The target is the cell division inhibitor SulA from Alkalimonas: MSSPQSRKQTSMNISNQPGLHYCLPSAEQQESRYLHELLQQQQHAKGWTLILAPETTSLKVLADMEVFQQSRTLLIHRKQIQDLAGTLKKAILAGTCSCIINFAELTDLQQTHELSLLAESCGCAVYCFTTNTSWCH

The starting design is an antibody Fv, numbered sequentially along each chain: VH: EVQLVESGGGLVKPGGSLKLSCAASGFNFENSIMSWVRQTPEKRLEWVAMIFFFGLGKYYPDSVKGRFTISRDNAKNTLYLQMSSLRSEDTAMYYCARERRPPEFDYWGQGTLVTVSA VL: DIQMTQSPASQSASLGESVTITCLASQTNSNSAAWYQQKPGKSPQLLIYADDELADGVPSRFSGSGSGTKFSFKISSLQAEDFVSYYCQQHRGSTTTFGGGTKLEIK

Predicted starting complex, target first:
């Protein structure tokens, strides 16, 4: 019989469709489960998983995950980013990432909409783990 | 057709510096992940640097971290490897390589030889 | 950094025979291996990616398989041009590692 935690993770309904997805976990345990499920989905993907601007706490959680250690991941630290929307646009256009896990905040609604359309057209799933005012549109 | 042409290899003394170049053509260079891979005299292949598309990130193994710097000039379609504090174990044929999707090296240059000896 | 153990380091075989080369990773990696051929004086050339996918233009006598930490590469019905060197490759995180190589020699 599967554990209640296993059922709860599968009930989070993580979409793998191209586009922007907003991940609003209410607690660190939910974030950890969400990240684990995402990385499980990406283990057999044919592209890189890009980790963009993770917080120190998120990095510690990821470092302890065997699925993360196994994954084909690229990491861009927050301090390396001068223009988040531009960085996301370039990563999506490059076509080498099937999945982007973004921890940086998107604050411009116009840019966020443009990025969502771009991700859809390029076949890239972008998962945003930040406070998000743009997802209401 | 995809072409990668390395240059800048040569003889250098331990502790010295050398800058390698790789001229790329036949593909969208700025959108590509590029790497340097070296082959030692013992014929071992060793990855030594990777630069993300558009220059977004750079990665190195522990053996060269702090001594080697990968860079790119997307306007000139050129990849670079700046090597400093060179050691005899850095003697190798240096290849530039394009990573495909999924990330495997589908095109390689012919290499440029670096010899580090007193 | 991940250690990759490729075996054998050298193998003799006759035309028409089959050979198998293996790579063992010190830890579980991306569950995906690539295999390269290198002719004397030339750069490596991709043969197999994603464990068992043939690169464009690669003859079907080449095949790959693997799971976990063990990955295999097989050449069926050896041709004269196949007696060269072969390397495996694996990723873990953002780093990549090659096997030590296998030189295939004609008897």
């Amino acid at each position: 019989m599967s554990s209640p935690q296993s059922r709860k993770q599968t009930s989070m309904n993580i979409s793998n469709q191209p586009g922007l997805h907003y991940c609003l976990p209410s607690a660190e345990q939910q974030e950890s489960r969400y990240l684990h499920e995402l990385l499980q989905q990406q283990q057999h993907a044919k592209g890189w998983t890009l980790i963009l601007a993770p917080e120190t706490t998120s990095l510690k959680v990821l470092a302890d995950m065997e699925v993360f250690q196994q994954s084909r991941t690229l990491l861009i630290h927050r301090k390396q980013i001068q223009d988040l929307a531009g960085t996301l646009k370039k990563a999506i256009l490059a076509g080498t990432c099937s999945c982007i896990i973004n921890f940086a905040e998107l604050t411009d609604l116009q840019q966020t909409h443009e990025l969502s359309l771009l991700a859809e057209s390029c076949g890239c799933a972008v998962y945003c783990f930040t406070t998000n005012t743009s997802w209401c549109h | 057709e995809v072409q990668l042409v390395e240059s800048g290899g040569g003889l250098v003394k331990p502790g010295g510096s050398l800058k390698l170049s790789c001229a790329a053509s036949g593909f969208n260079f700025e959108n590509s992940i590029m790497s340097w891979v070296r082959q030692t005299p013992e014929k071992r292949l060793e990855w030594v640097a990777m630069i993300f598309f558009f220059g977004l990130g750079k990665y190195y193994p522990d053996s060269v971290k702090g001594r080697f710097t990968i860079s790119r000039d997307n306007a000139k379609n050129t990849l670079y490897l700046q090597m400093s504090s060179l050691r005899s174990e850095d003697t190798a044929m240096y290849y530039c390589a394009r990573e495909r999707r999924p990330p495997e090296f589908d095109y390689w240059g012919q290499g440029t030889l670096v010899t580090v000896s007193a | 950094d991940i250690q990759m153990t490729q075996s054998p380091a050298s193998q003799s075989a006759s035309l028409g025979e089959s050979v198998t080369i293996t790579c063992l990773a010190s830890q579980t990696n991306s569950n995906s291996a690539a295999w390269y051929q290198q002719k004397p004086g030339k750069s490596p050339q991709l043969l197999i990616y994603a464990d068992d996918e043939l690169a464009d233009g690669v003859p079907s006598r080449f095949s790959g398989s693997g799971s976990g930490t063990k990955f295999s590469f097989k050449i069926s019905s050896l041709q004269a041009e196949d007696f060269v060197s072969y390397y495996c490759q694996q990723h873990r995180g953002s780093t990549t590692t090659f096997g030590g190589g296998t030189k295939l020699e004609i008897k």

Nothing here was tested in an assay, so every structure and every effect on binding is a model's prediction.

The first variant is heavy-chain R101→K, in CDR-H3. The arginine lies against target G95 and T96 and hydrogen-bonds to the G95 backbone. The predicted binding outlook is positive. Lysine keeps the charge and the packing but bonds to the backbone of target A94 instead, which its shorter side chain may reach more comfortably. This mutation is carried forward.

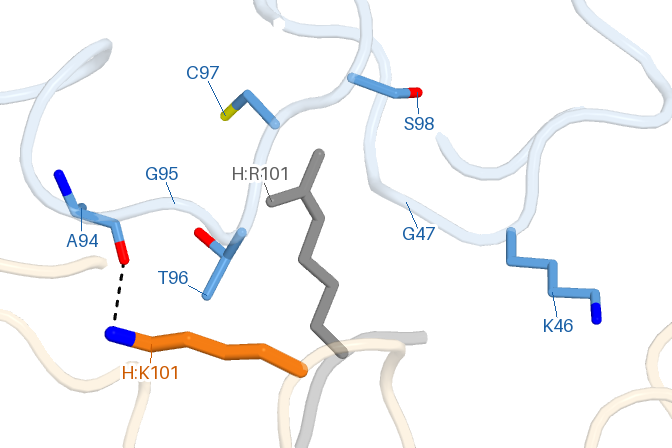
Heavy-chain R101→K near target A94, G95 and T96, with the old side chain gray, the new one orange and target residues blue. Only one of the repeated predictions is pictured each time, with dashes for its possible hydrogen bonds; a bond that most other predictions lack is treated as absent in the text.

Light-chain R92→H replaces a CDR-L3 arginine that forms a salt bridge with target E66 and a hydrogen bond with Q69. The model says this greatly weakens the interface. Histidine makes no steady contact, probably because it is too short and mostly uncharged. Arginine stays.

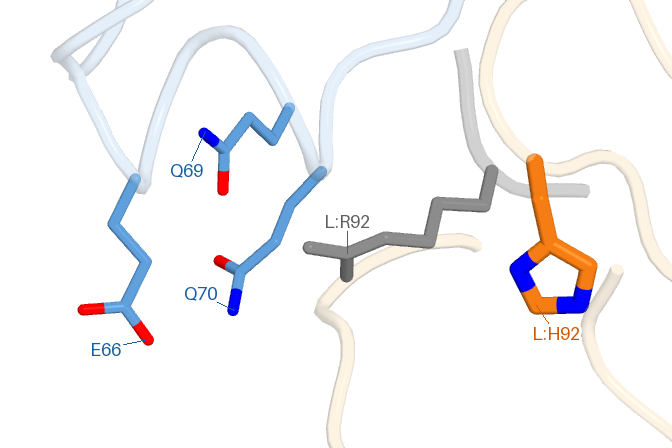
Light-chain R92→H near target E66, Q69 and Q70.

Heavy-chain G57→A adds a methyl group in CDR-H2, where glycine only grazes target Q80. This variant is predicted to bind better. Alanine merely brushes target L75, so contacts do not explain the gain, though it may steady the loop while adding little bulk. It joins K101 in the best design so far.

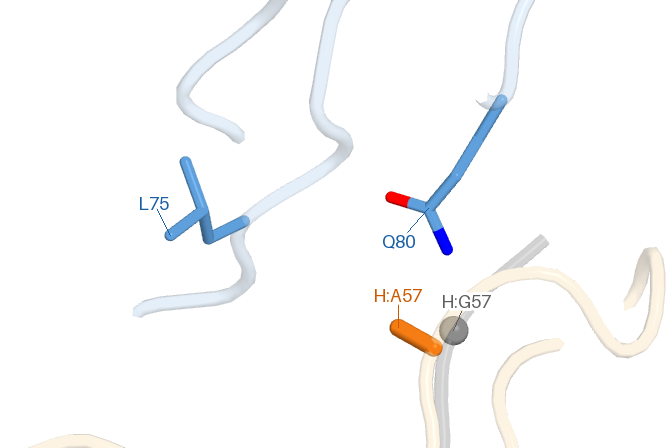
Heavy-chain G57→A near target L75 and Q80.

Light-chain S32→D puts an acid in CDR-L1, where serine makes faint contact with target R72. The computed outlook for binding is negative, and serine is retained. Aspartate does form a salt bridge with R72, but heavy-chain K101 loses its bond to target A94. Since heavy-chain E104 already pairs with R72, a second acid may not repay the cost of shedding its water.

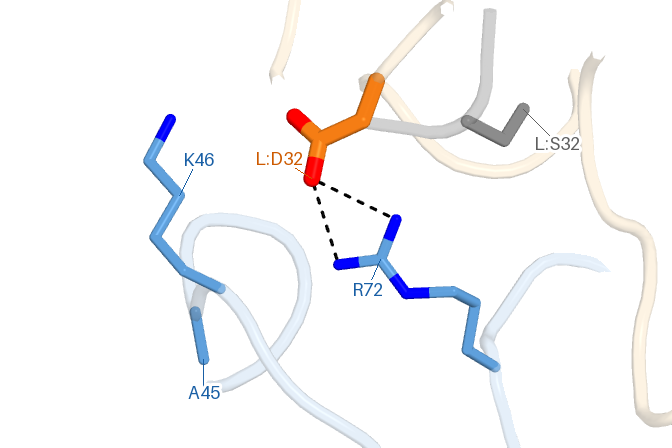
Light-chain S32→D near target K46 and R72.

Light-chain R92→K keeps the positive charge of the arginine that pairs with target E66 and rests on Q69. According to the model, the interface becomes much weaker. Lysine loses the salt bridge and hardly reaches Q69. Together with the histidine result, this suggests that the site needs arginine's length and broad guanidinium group, so arginine remains.

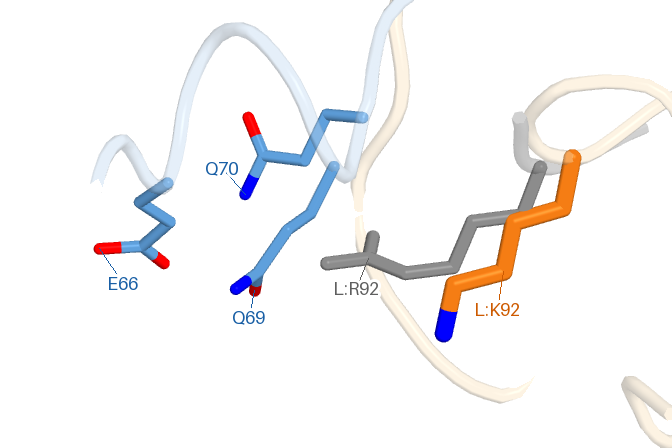
Light-chain R92→K near target E66, Q69 and Q70.

Heavy-chain F54→D exchanges a CDR-H2 ring, packed against target T87 and K90, for a small acid. The variant is expected to bind about as well as the best design so far, and is not adopted. Aspartate only skims those residues and forms no salt bridge with K90. The ring may contribute little, or attraction to the lysine may offset the lost packing.

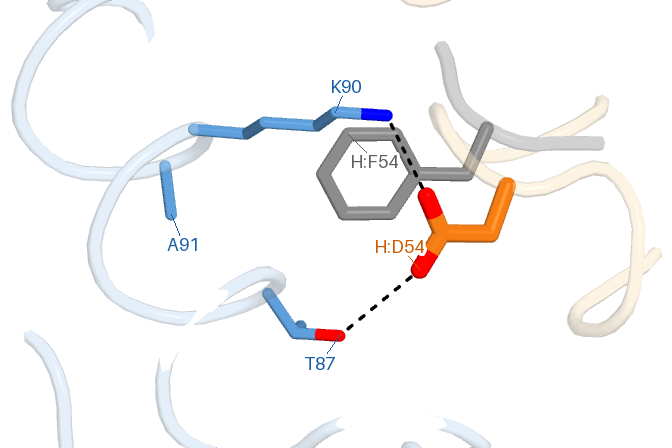
Heavy-chain F54→D near target T87, K90 and A91.

Light-chain S94→G removes a CDR-L3 side chain that scarcely meets target W48 and T73. The predicted outlook is strongly negative, so serine stays. Glycine gains a backbone hydrogen bond with T73, but light-chain G93 loses its bond to target Q69, and heavy-chain I33 and K101 also lose contacts. Two consecutive glycines may leave the loop too flexible.

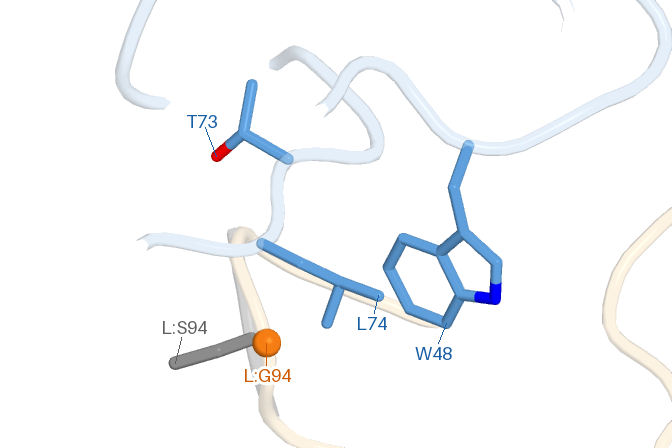
Light-chain S94→G near target W48, T73 and L74.

Light-chain A50→Q lengthens a CDR-L2 residue that sits against target K46. The model predicts a weaker interface, and alanine is kept. Glutamine still touches K46 but adds no hydrogen bond, while heavy-chain K101 loses its bond to target A94. The extra bulk may nudge the target out of position.

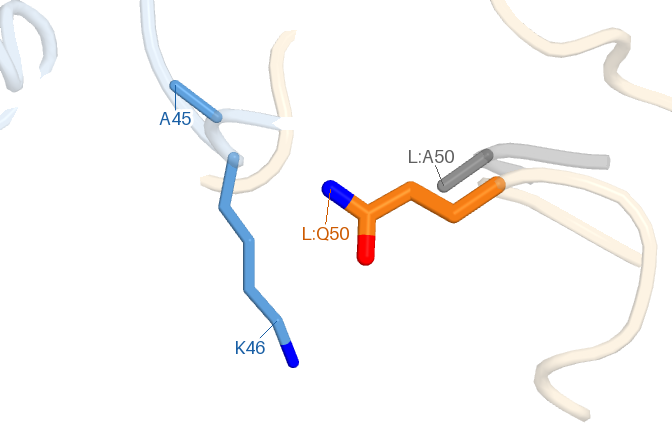
Light-chain A50→Q near target A45 and K46.

Heavy-chain I33→V trims one carbon from a CDR-H1 residue that packs against target W48 and T96. This variant is computed to bind worse and is set aside. Valine no longer reaches W48 and only grazes T96, which suggests that isoleucine's extra carbon fills useful space between them.

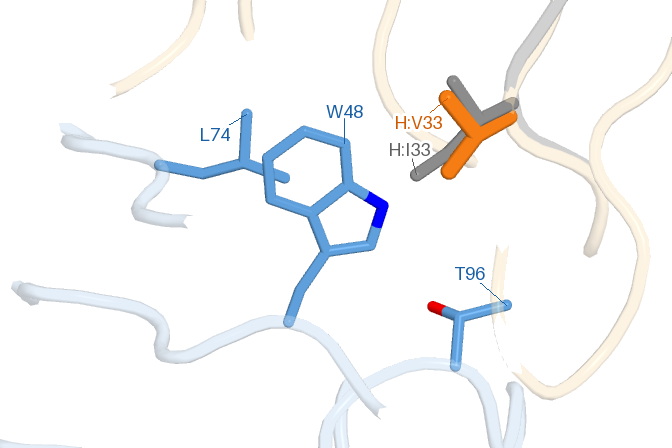
Heavy-chain I33→V near target W48, L74 and T96.

Heavy-chain P103→R replaces a CDR-H3 proline nestled against target G47, W48 and R72. The modelled binding outlook is sharply negative. The antibody shifts on the target, arginine makes only glancing contact with W48, and heavy-chain E99 and K101 lose their hydrogen bonds to the target. Proline, which stays, probably both shapes the loop and fits a spot where a long cation would crowd R72.

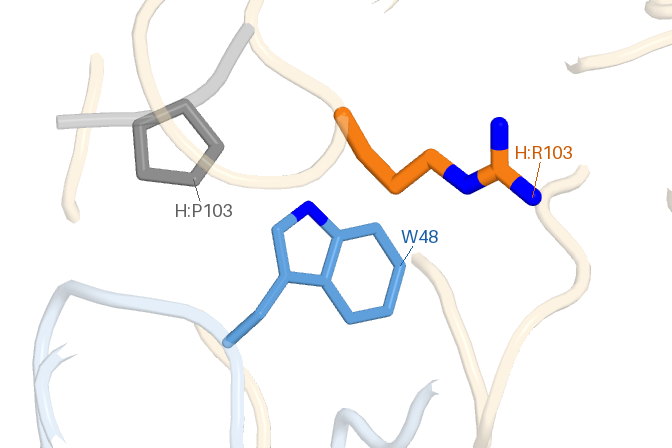
Heavy-chain P103→R near target W48, with the old binder laid onto the new pose.

Heavy-chain Y59→F deletes the hydroxyl from a CDR-H2 tyrosine that lies on target L74 and hydrogen-bonds to the L75 backbone. The model says the interface weakens. The ring still meets L74, but the bond is gone, and heavy-chain I33, F52 and L56 each lose some packing. The hydroxyl likely anchors this loop to the target strand, and tyrosine is retained.

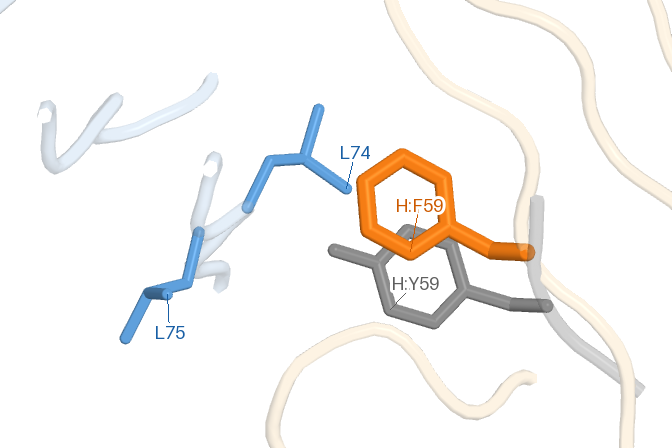
Heavy-chain Y59→F near target L74 and L75.

Light-chain A50→L tries a hydrophobic replacement for the alanine touching target K46. The variant is predicted to bind worse and is dropped. Leucine keeps that contact, but heavy-chain K101 loses its bond to target A94 and heavy-chain I33 leaves target W48. Since glutamine fares similarly, size seems to matter more than polarity here.

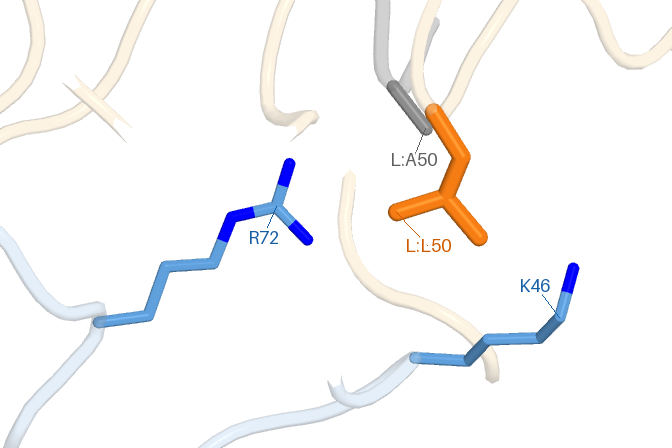
Light-chain A50→L near target K46 and R72.

Heavy-chain A57→M extends the side chain that just brushes target L75. The computed binding outlook is strongly negative. Methionine reaches target I76, but heavy-chain L56 loses its backbone hydrogen bond to target Q80, and heavy-chain F52 comes away from target C97. The loop seems to have room for a methyl group, while a long side chain displaces its neighbors. Alanine stays.

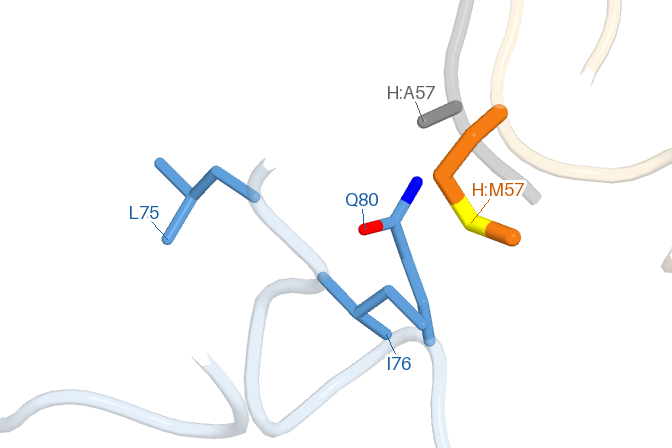
Heavy-chain A57→M near target L75, I76 and Q80.

Light-chain S32→K places a positive charge where serine lightly touches target R72. The model predicts a much weaker interface. Lysine gains no hold on R72, and heavy-chain I33 and K101 lose contacts with the target. Charge repulsion may contribute, but aspartate is also unfavorable, so the site probably prefers something small and neutral. Serine remains.

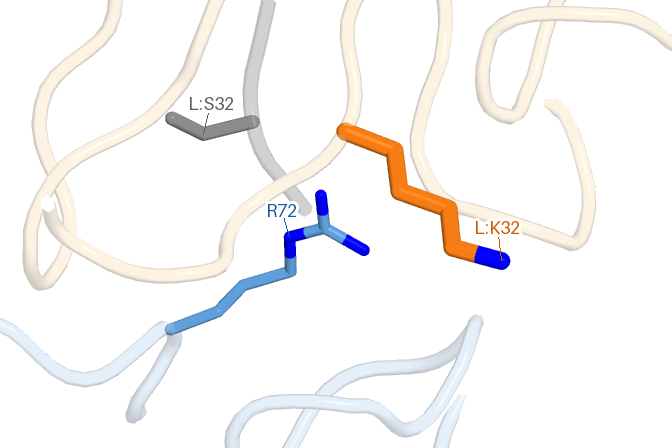
Light-chain S32→K near target R72.

Light-chain N29→S shortens a CDR-L1 residue at the fringe of target Q70. This variant is expected to bind about the same. Serine's contact with Q70 is just as faint, suggesting that neither side chain does much for the interface. The best design so far keeps asparagine.

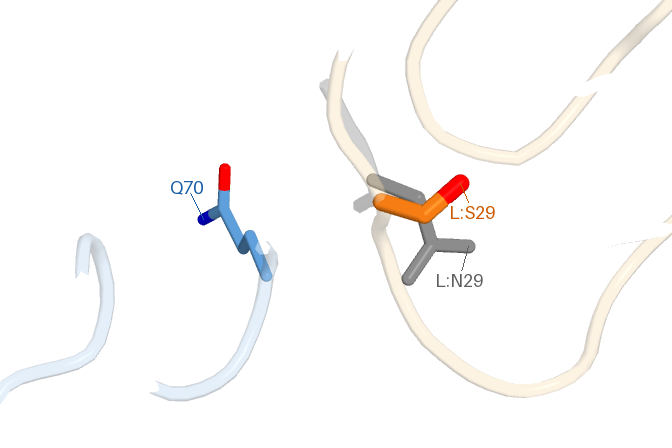
Light-chain N29→S near target Q70.

Heavy-chain K101→W puts a large ring in place of the lysine that lies along target A94, G95 and T96 and bonds to the A94 backbone. The predicted outlook is markedly negative. Tryptophan gives up those contacts and settles on target K46, which loses its contact with light-chain A50. The original site appears to suit a flexible, positively charged hydrogen-bond donor, so lysine is kept.

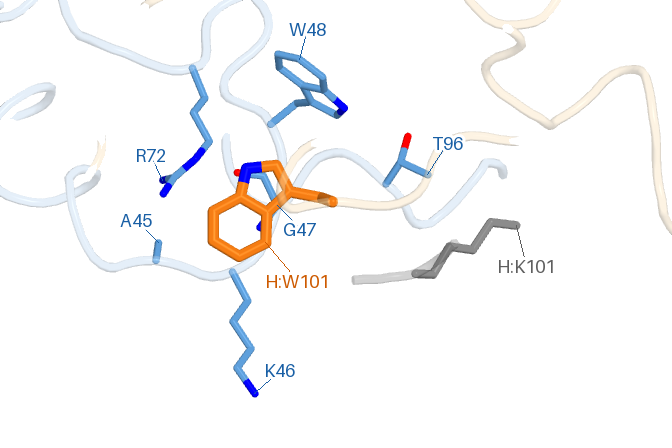
Heavy-chain K101→W near target K46, W48 and T96, with the old binder laid onto the new pose.

Heavy-chain L56→F enlarges a CDR-H2 residue that packs on target I76 and hydrogen-bonds through its backbone to Q80. The model rates the interface about as strong as before. Phenylalanine packs on both residues without that bond, and heavy-chain N31 gains a bond to target K90, but heavy-chain F52 loses contact with target L50 and C97. These changes may cancel out, and leucine stays.

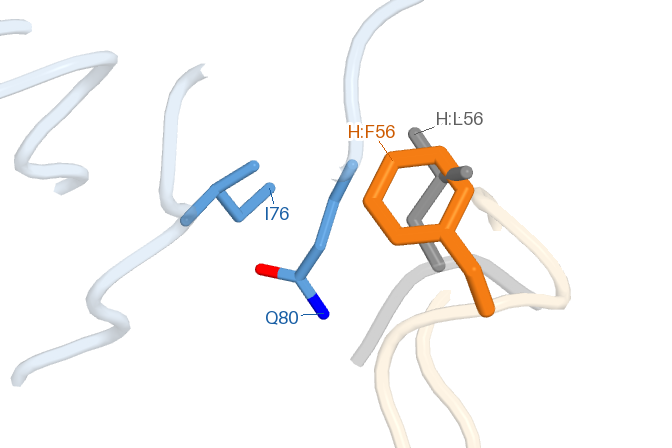
Heavy-chain L56→F near target I76 and Q80.

The best design overall carries heavy-chain R101→K + G57→A. It is predicted to bind far better than the starting design, although confidence in its modelled interface is only moderate.

Its sequence is: VH: EVQLVESGGGLVKPGGSLKLSCAASGFNFENSIMSWVRQTPEKRLEWVAMIFFFGLAKYYPDSVKGRFTISRDNAKNTLYLQMSSLRSEDTAMYYCARERKPPEFDYWGQGTLVTVSA VL: DIQMTQSPASQSASLGESVTITCLASQTNSNSAAWYQQKPGKSPQLLIYADDELADGVPSRFSGSGSGTKFSFKISSLQAEDFVSYYCQQHRGSTTTFGGGTKLEIK

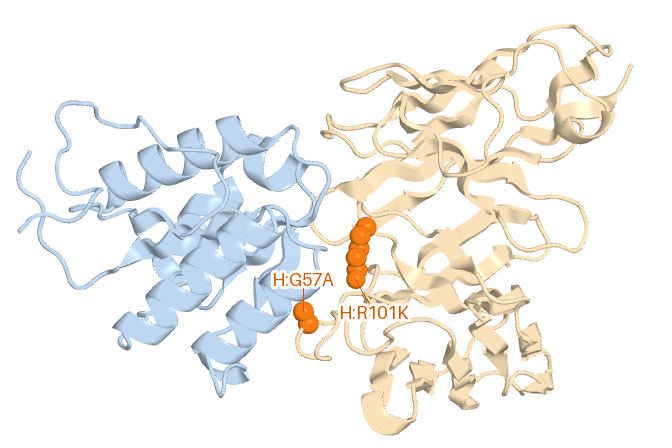
The final complex, with the target pale blue, the binder pale orange and the side chains that differ from the start shown as orange spheres.

Against SulA, the predictions favor close packing around target W48 and the neighboring strand surface at L50, L74 and I76. Heavy-chain I33 and P103 fit against W48 and fare better than their tested replacements. Heavy-chain F52 covers the strands, heavy-chain F53 lies on the helix at target K90, A91 and A94, and light-chain H91 meets target W48 and R72, though these three were not varied.

Around this core, the model favors specific polar partners: arginine at light-chain 92 for target E66, tyrosine at heavy-chain 59 for the target L75 backbone, and lysine at heavy-chain 101 for the target A94 backbone. The untested salt bridges from heavy-chain E104 to target R72 and from light-chain E53 to target K46 persist in the final model.

Small residues are favored nearby: alanine at heavy-chain 57 and light-chain 50, and serine at light-chain 32 and 94. Heavy-chain 54 and 56 and light-chain 29 each tolerate the one alternative tried. The predictions argue against extra bulk at the small positions or at heavy-chain 101, added charge of either sign beside target R72, and glycine at light-chain 94. Several variants gain a contact yet are predicted to bind worse, so judge each new contact alongside what the rest of the interface loses.